Mutations in a minibinder against Alba

The target is the DNA/RNA-binding protein Alba from Thermoprotei: MGEESKITIGNKPLIDYIVSLAILFNQGIRRIIIRGSGDKISKAIAVYNALKERMGDAVKLNDVRIGSENRRGRMVSYIEIVVEKVL

The starting minibinder is: SPEEVASEAMDVVESVLERRIEEAAAKGSEDYSNLKALPASFDEGVPRGLREYVRRNGAKELRRKLRELEEAKSGREVIEIAADIMFLALRASP

The two are predicted to dock like this:
């Protein structure tokens, strides 16, 4: 089964998510989903861009998923950015 | 040798993190949780990746990062530089 993990983007500083990504990859997780909803969609993309800047060709963008979820009676858009450490 | 450079790097990282974790705890710093999480992440995979990095690229950039880490002025800088060192190892790991 996959060494796969999900990071949901919230109000922490950008660097905190970058550190979490590094930790997960160092632990042997190969696939990570960066998820952002509503006003966090652009931040999820920023986290991906910062990761790509640091890892270059050592990380691959596997998929980008877009949808909506019901949150307290409102539909909220989301993005899931699927990345994988390349061997 | 790559083994000696990687060992030196781990000693520097551990020393700086230990000091900054103690400082962050004493001050109630926002950086404490990330600083405290970092030592466990510098386990067997990072030294191995750093050996490979140095074998392929030489020690120059890693030694520069270690100097930056020792000279850092804040817990935030330490977190960023430590992450950069982890990424050097990650990029070199298969």
């Amino acid at each position: 089964m996959g060494e796969e993990s999900k990071i949901t983007i919230g109000n922490k500083p950008l660097i905190d998510y970058i550190v979490s990504l590094a930790i997960l990859f160092n632990q042997g997780i190969r696939r990570i989903i960066i998820r952002g909803s509503g006003d966090k969609i652009s931040k999820a993309i920023a986290v991906y861009n910062a990761l790509k800047e640091r890892m270059g060709d050592a990380v691959k963008l596997n998929d980008v998923r877009i949808g909506s979820e019901n949150r307290r009676g409102r539909m909220v858009s989301y993005i899931e950015i699927v990345v994988e450490k390349v061997l | 040798s790559p083994e000696e450079v990687a060992s030196e790097a781990m000693d520097v990282v551990e020393s700086v993190l230990e000091r900054r974790i103690e400082e962050a705890a004493a001050k109630g710093s926002e950086d404490y949780s990330n600083l405290k999480a970092l030592p466990a992440s510098f386990d067997e995979g990072v030294p191995r990746g750093l050996r490979e990095y140095v074998r392929r690229n030489g020690a120059k950039e890693l030694r520069r990062k270690l100097r930056e880490l020792e000279e850092a002025k804040s817990g935030r800088e330490v977190i960023e530089i430590a992450a950069d060192i982890m990424f050097l190892a990650l990029r070199a790991s298969p």

All structures are computed, and whether a mutation strengthens, weakens or maintains binding is likewise a prediction rather than a measurement.

The first step gives the binder arginine in place of Ala37, phenylalanine in place of Arg76, glutamate in place of Asp84 and histidine in place of Met86. Predicted binding is reduced. In the starting design, Arg76 and Asp84 form salt bridges with the target's Asp16 and Arg54, Met86 rests against its Ala22, and Ala37 grazes its Ile23. The mutant cannot be placed reliably on the target. Losing the charge at 76 or putting a polar ring at 86 could be responsible, but the mutations cannot be separated.

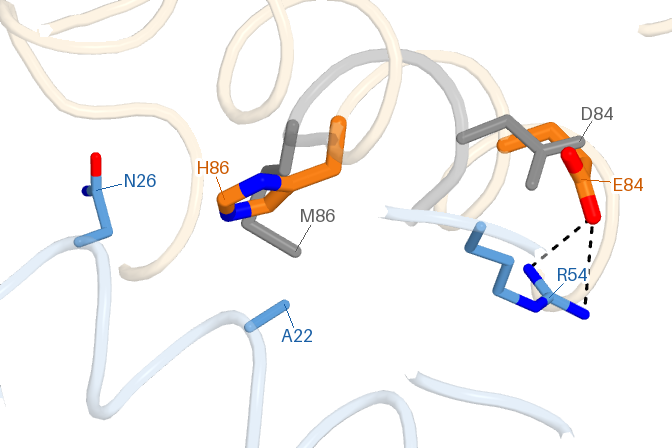
Histidine in place of Met86 and glutamate in place of Asp84, with old side chains in gray, new ones in orange and target Ala22, Asn26 and Arg54 in blue. The close-ups each come from a single predicted structure, whose polar contacts are dashed; some don't hold up in repeat predictions, and the text doesn't count them.

Glycine in place of Ser41, in the binder's second helix, improves predicted binding and gives a new running best. The serine lies against the target's Ile23, whereas the glycine hydrogen-bonds through its backbone to the target's Asn26. Binder Val46 also meets Asn26, while the Asp84 salt bridge is lost. Removing the side chain may let this segment settle closer to Asn26.

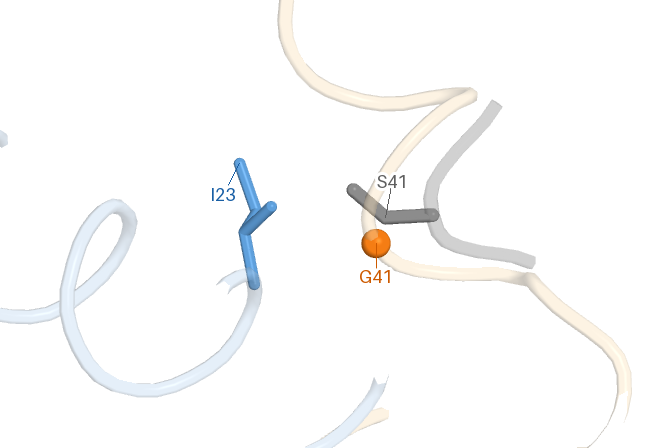
Glycine in place of Ser41, with target Ile23.

With arginine in place of Leu90, in the fifth helix, the binder is predicted to bind far worse. The leucine sits against the target's Ala22, Phe25 and Asn26, and no dependable arrangement of the complex emerges without it. This largely nonpolar patch probably cannot accommodate a long, charged side chain.

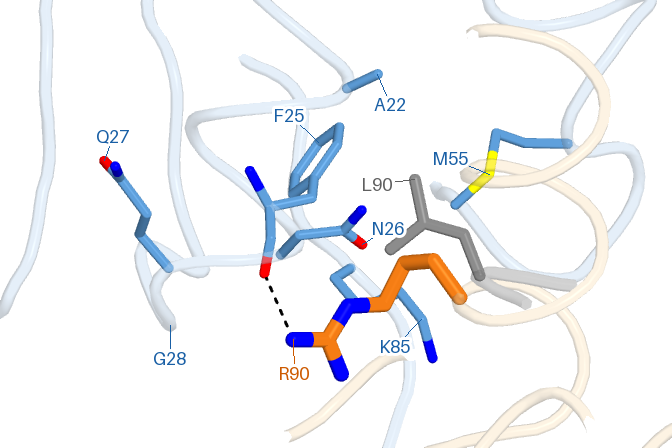
Arginine in place of Leu90, with target residues including Ala22, Phe25, Asn26 and Met55.

The next step combines lysine in place of Ala37, tyrosine in place of Ala40, valine in place of Gly41 and tryptophan in place of Phe87. Predicted binding is greatly reduced. Lys37 and Val41 lie against the target's Ile23, Val41 keeps the backbone bond to Asn26, and Tyr40 only skims Asn26. Trp87 retains the phenylalanine's partners on the target, Ile18, Ala22, Leu51, Arg54 and Met55, and adds Leu21 and Phe25. Binder Val46 leaves Asn26. These contacts do not explain so large a decline, although crowding by the bigger side chains is possible.

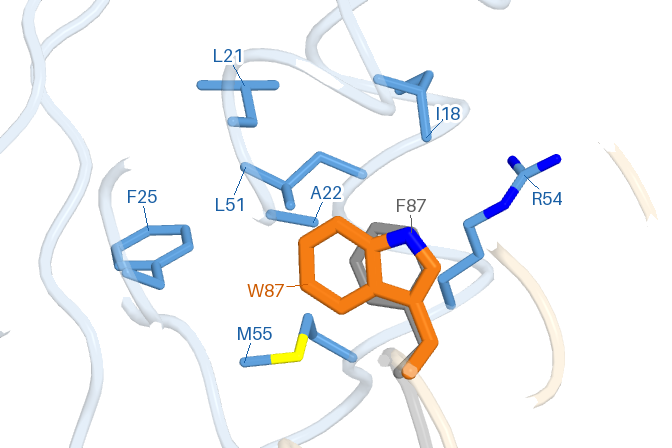
Tryptophan in place of Phe87, with target residues including Ile18, Leu21, Phe25 and Met55.

Leucine in place of Pro94, the binder's last residue, leaves predicted binding essentially unchanged. The proline brushes the target's Lys85 and Leu87, while the leucine lies against its Asp57, Ala58 and Val86. Binder Ser93 loses its backbone hydrogen bond to Lys85, so gain and loss may cancel. The running best keeps the proline.

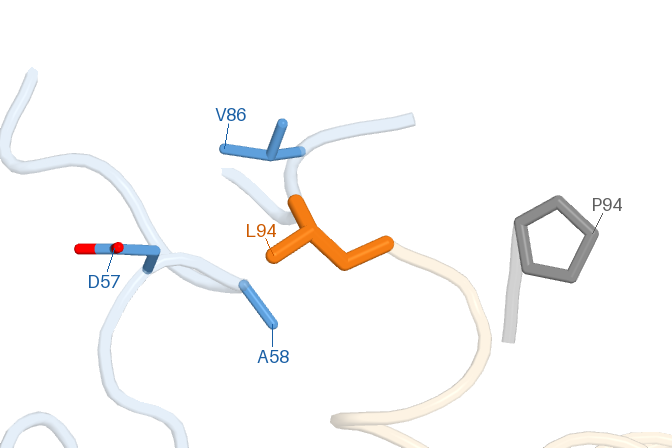
Leucine in place of Pro94, with the old binder laid onto the new pose beside target Asp57, Ala58 and Val86.

Lysine in place of Ala40, glutamine in place of Asp43, tyrosine in place of Leu90 and methionine in place of Ser93 together reduce predicted binding sharply. Ala40 and Asp43 have only glancing contact with the target, but Leu90 covers the patch around its Phe25 and Ser93 bonds to its Lys85. The mutant's position on the target is uncertain. Given the arginine result, losing Leu90 is a plausible cause, though tyrosine is not tested alone.

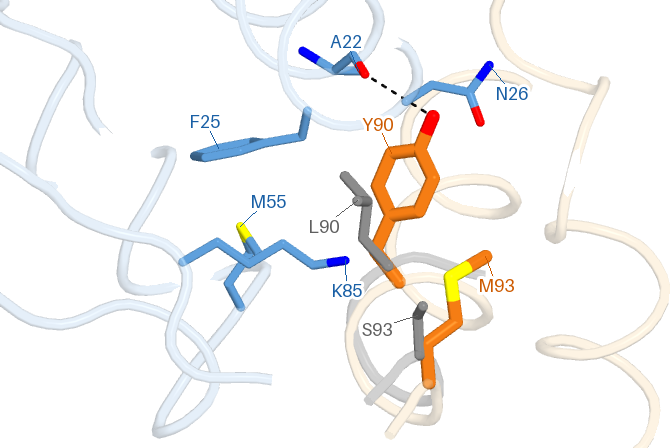
Tyrosine in place of Leu90 and methionine in place of Ser93, with target residues including Phe25, Asn26 and Lys85.

A binder with asparagine in place of Gly45 and leucine in place of Ala83 is predicted to bind better and becomes the running best. Gly45, in the third helix, hardly reaches the target's Asn26, whereas Asn45 lies against it and hydrogen-bonds to its backbone. In the fifth helix, Ala83 only grazes the target's Val19, but Leu83 meets Ile15, Ile18, Val19 and Arg54, apparently filling a nonpolar gap. Binder Asn34 also reaches Val19, and Glu80 and Asp84 form salt bridges with Arg54, while Gly41 loses its bond and Leu90 its contact with Ala22. Either mutation, or both, could account for the gain.

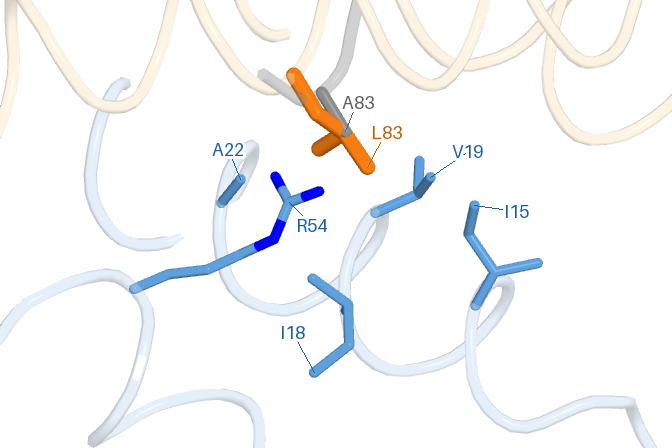
Leucine in place of Ala83, with target Ile15, Ile18, Val19, Ala22 and Arg54.

Asparagine in place of Asp43 and lysine in place of Arg56 improve predicted binding, and both are carried forward. Asp43, in a binder loop, is only loosely associated with the target's Asn26 and Gln27. Asn43 hydrogen-bonds to both the backbone and the side chain of Asn26, probably because an amide can donate hydrogen bonds as well as accept them. Gly41 regains its bond, and Val46 draws away from Asn26. Binder position 56 has no lasting contact in either form, which makes Asn43 the likelier contributor, though it is not isolated.

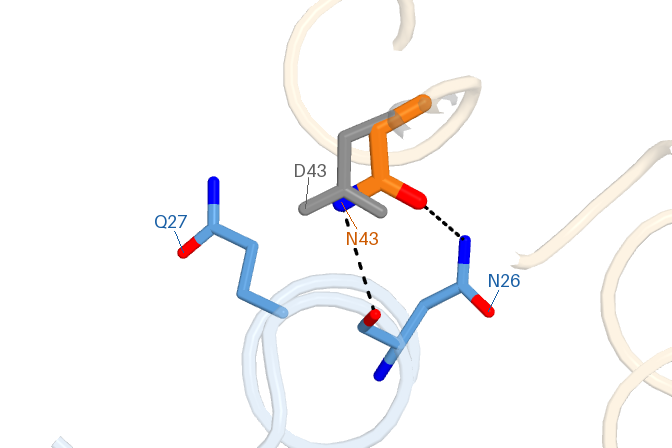
Asparagine in place of Asp43, with target Asn26 and Gln27.

With proline in place of Glu30 and alanine in place of Glu52, predicted binding is about the same. Neither binder position, one in a loop and one in the third helix, engages the target before or after. The running best stands.

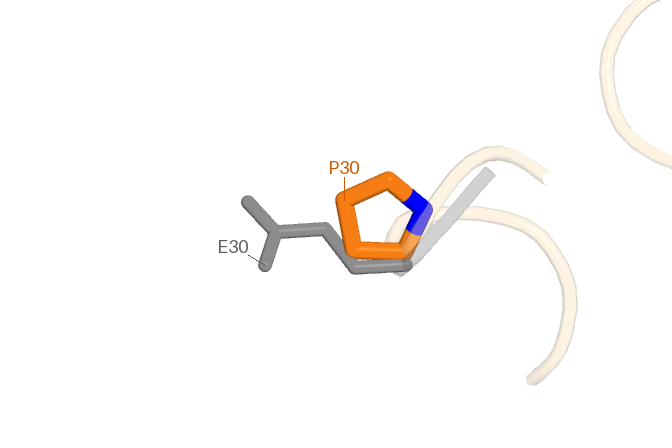
Proline in place of Glu30, with no target residue near enough to draw.

Alanine in place of Pro2 and alanine in place of Lys27 make no appreciable difference to predicted binding and are not retained. Both lie in the binder's first helix, and neither the old nor the new side chains hold any contact with the target.

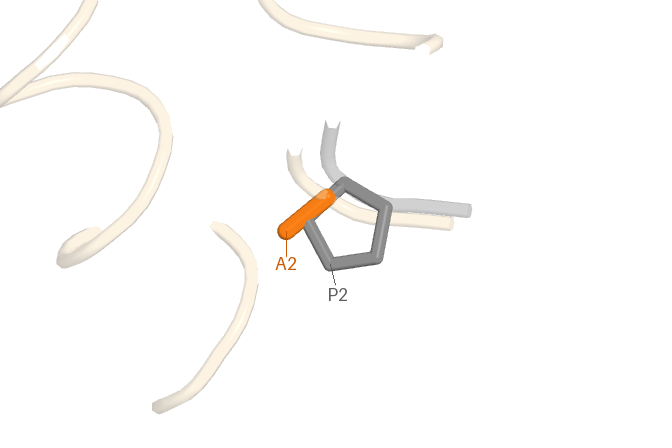
Alanine in place of Pro2, with no target residue within drawing range.

The following step introduces histidine in place of Gly41, asparagine in place of Val46, aspartate in place of Phe87 and aspartate in place of Arg91. The binder is predicted to bind much worse, and no trustworthy complex results. In the running best, Gly41 and Val46 lie by the target's Asn26, Phe87 occupies the hollow around its Ile18, Leu51 and Met55, and Arg91 rests on Met55 while bonding to the backbone of Arg54. A carboxylate in that hollow would probably be costly, but the other mutations may contribute.

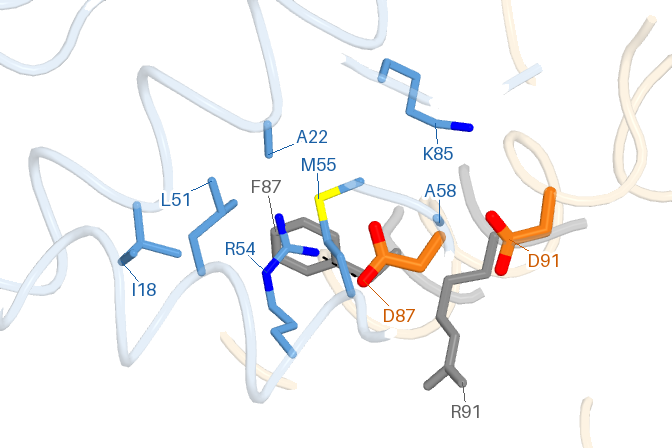
Aspartate in place of both Phe87 and Arg91, with target residues including Ile18, Leu51, Arg54 and Met55.

Glutamine in place of Asn43 with isoleucine in place of Phe87 reduces predicted binding. Gln43 loses the hydrogen bonds to the target's Asn26, perhaps because the longer side chain misplaces the amide. Of the phenylalanine's partners, Ile87 keeps only Met55. Binder Val46 returns to Asn26, but Asn34 and Leu38 lose the target's Val19, and Arg76 loses its Ile15.

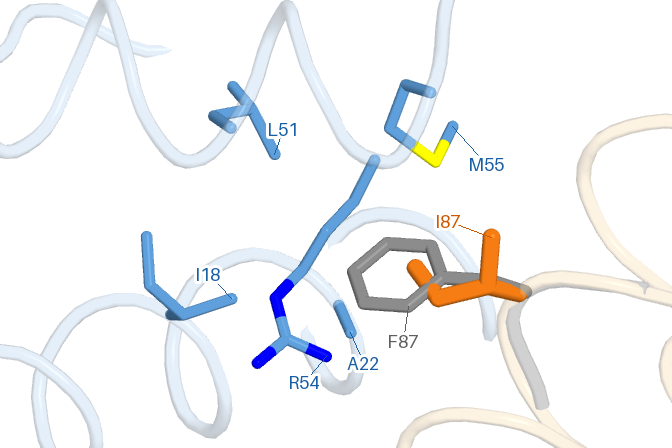
Isoleucine in place of Phe87, with target Ile18, Ala22, Leu51, Arg54 and Met55.

When the binder has proline in place of Phe87 and glutamine in place of Arg91, predicted binding falls steeply. The original residues both engage the target's Arg54 and Met55, and the mutant has no well-defined placement. Proline lacks the backbone hydrogen that a helix needs, so it may distort the fifth helix as well as vacate the hollow. The glutamine's share is unknown.

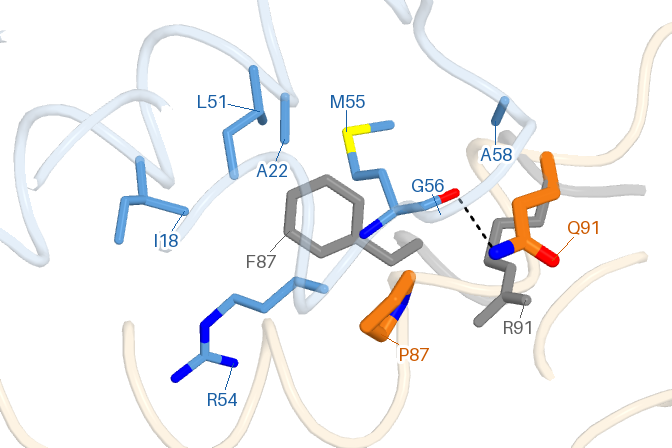
Proline in place of Phe87 and glutamine in place of Arg91, with target residues including Leu51, Arg54 and Met55.

Tyrosine in place of Arg91 and glutamate in place of Ser93 give a binder predicted to bind worse. Tyr91 lies against the target's Ala58, giving up both Met55 and the bond to the Arg54 backbone. Glu93 loses the serine's backbone bond to the target's Lys85 and only brushes it, despite their opposite charges. Binder Pro94 also leaves the target's Leu87. The decline may reflect a looser hold at this end of the interface.

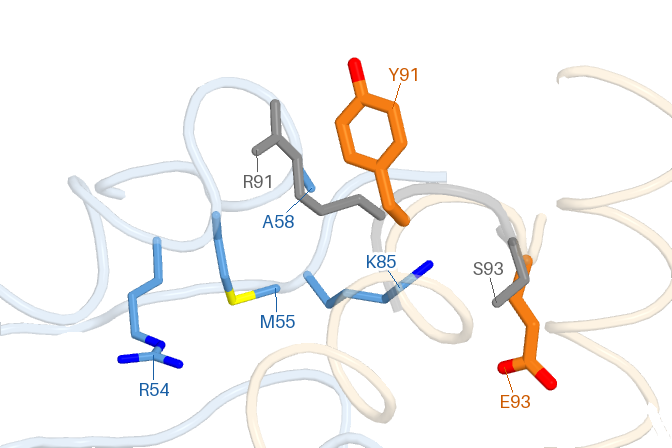
Tyrosine in place of Arg91 and glutamate in place of Ser93, with target Arg54, Met55, Ala58 and Lys85.

Isoleucine in place of Phe87, now alone, leaves predicted binding roughly unchanged and is not kept. Ile87 touches the target's Arg54 and Met55 but no longer Ile18, Ala22 or Leu51. Binder Leu90 regains Ala22, perhaps compensating, although Asn34, Leu83 and Pro94 give up contacts. A smaller hydrophobic residue is thus tolerated, which points to Gln43, alone or in combination, as the cause of the earlier pair's decline.

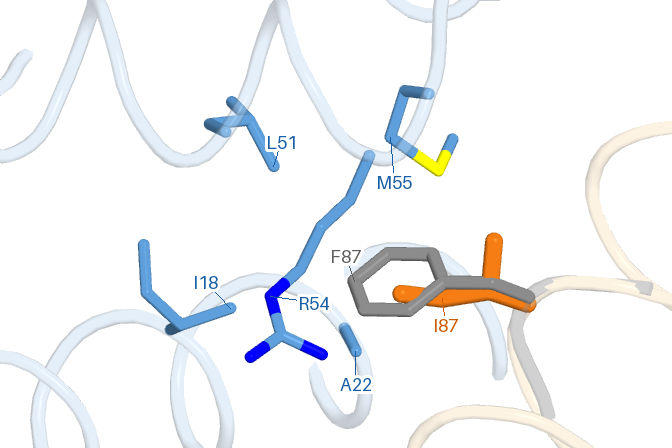
Isoleucine alone in place of Phe87, with target Ile18, Ala22, Leu51, Arg54 and Met55.

Valine in place of Ile21, tyrosine in place of Pro39, threonine in place of Ile79 and glutamate in place of Asp84 improve predicted binding, and all are kept. Binder positions 21 and 39 make no sustained contact. Thr79 only grazes the target's Ile15, which the isoleucine lay against, and Glu84 loses the salt bridge to its Arg54. Leu90 regains Ala22, but Glu80 loses its salt bridge, Arg76 leaves Ile15, and Ala40 loses a backbone bond to the target's Gln27. The contacts do not explain the gain. Replacing a helical proline may stabilize the second helix, but this is not tested separately.

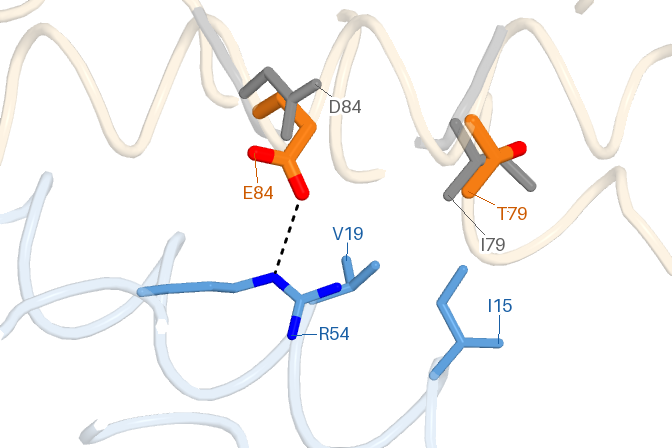
Threonine in place of Ile79 and glutamate in place of Asp84, with target Ile15, Val19 and Arg54.

This design is the best overall. It is predicted to bind far better than the start, with a confidently modelled interface, and carries Val21, Tyr39, Gly41, Asn43, Asn45, Lys56, Thr79, Leu83 and Glu84.

Its sequence is: SPEEVASEAMDVVESVLERRVEEAAAKGSEDYSNLKALYAGFNENVPRGLREYVRKNGAKELRRKLRELEEAKSGREVTEIALEIMFLALRASP

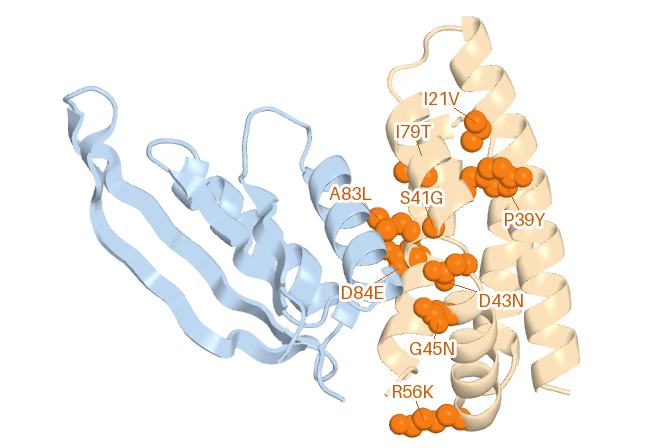
The final complex, with the target in pale blue, the binder in pale orange and side chains that differ from the start as orange spheres.

Against Alba, the predictions favor a hydrophobic helical face, with binder Leu83 over the target's Ile18 and Val19, Met86 over Ala22 and Ile23, Phe87 or isoleucine by Met55, and Leu90 against Phe25. Around the target's Asn26, they favor glycine at binder position 41 and short amides at 43 and 45. At the edges, the favored design keeps hydrogen bonds from Asn34 to the target's Asp16, Arg91 to its Arg54 backbone and Ser93 to its Lys85, whereas salt bridges to Arg54 appear dispensable. The predictions argue most directly against arginine at 90. From combined mutations only, they also caution against tyrosine at 90, aspartate, proline or tryptophan at 87, bulk at 41, glutamine at 43 and replacing Arg91.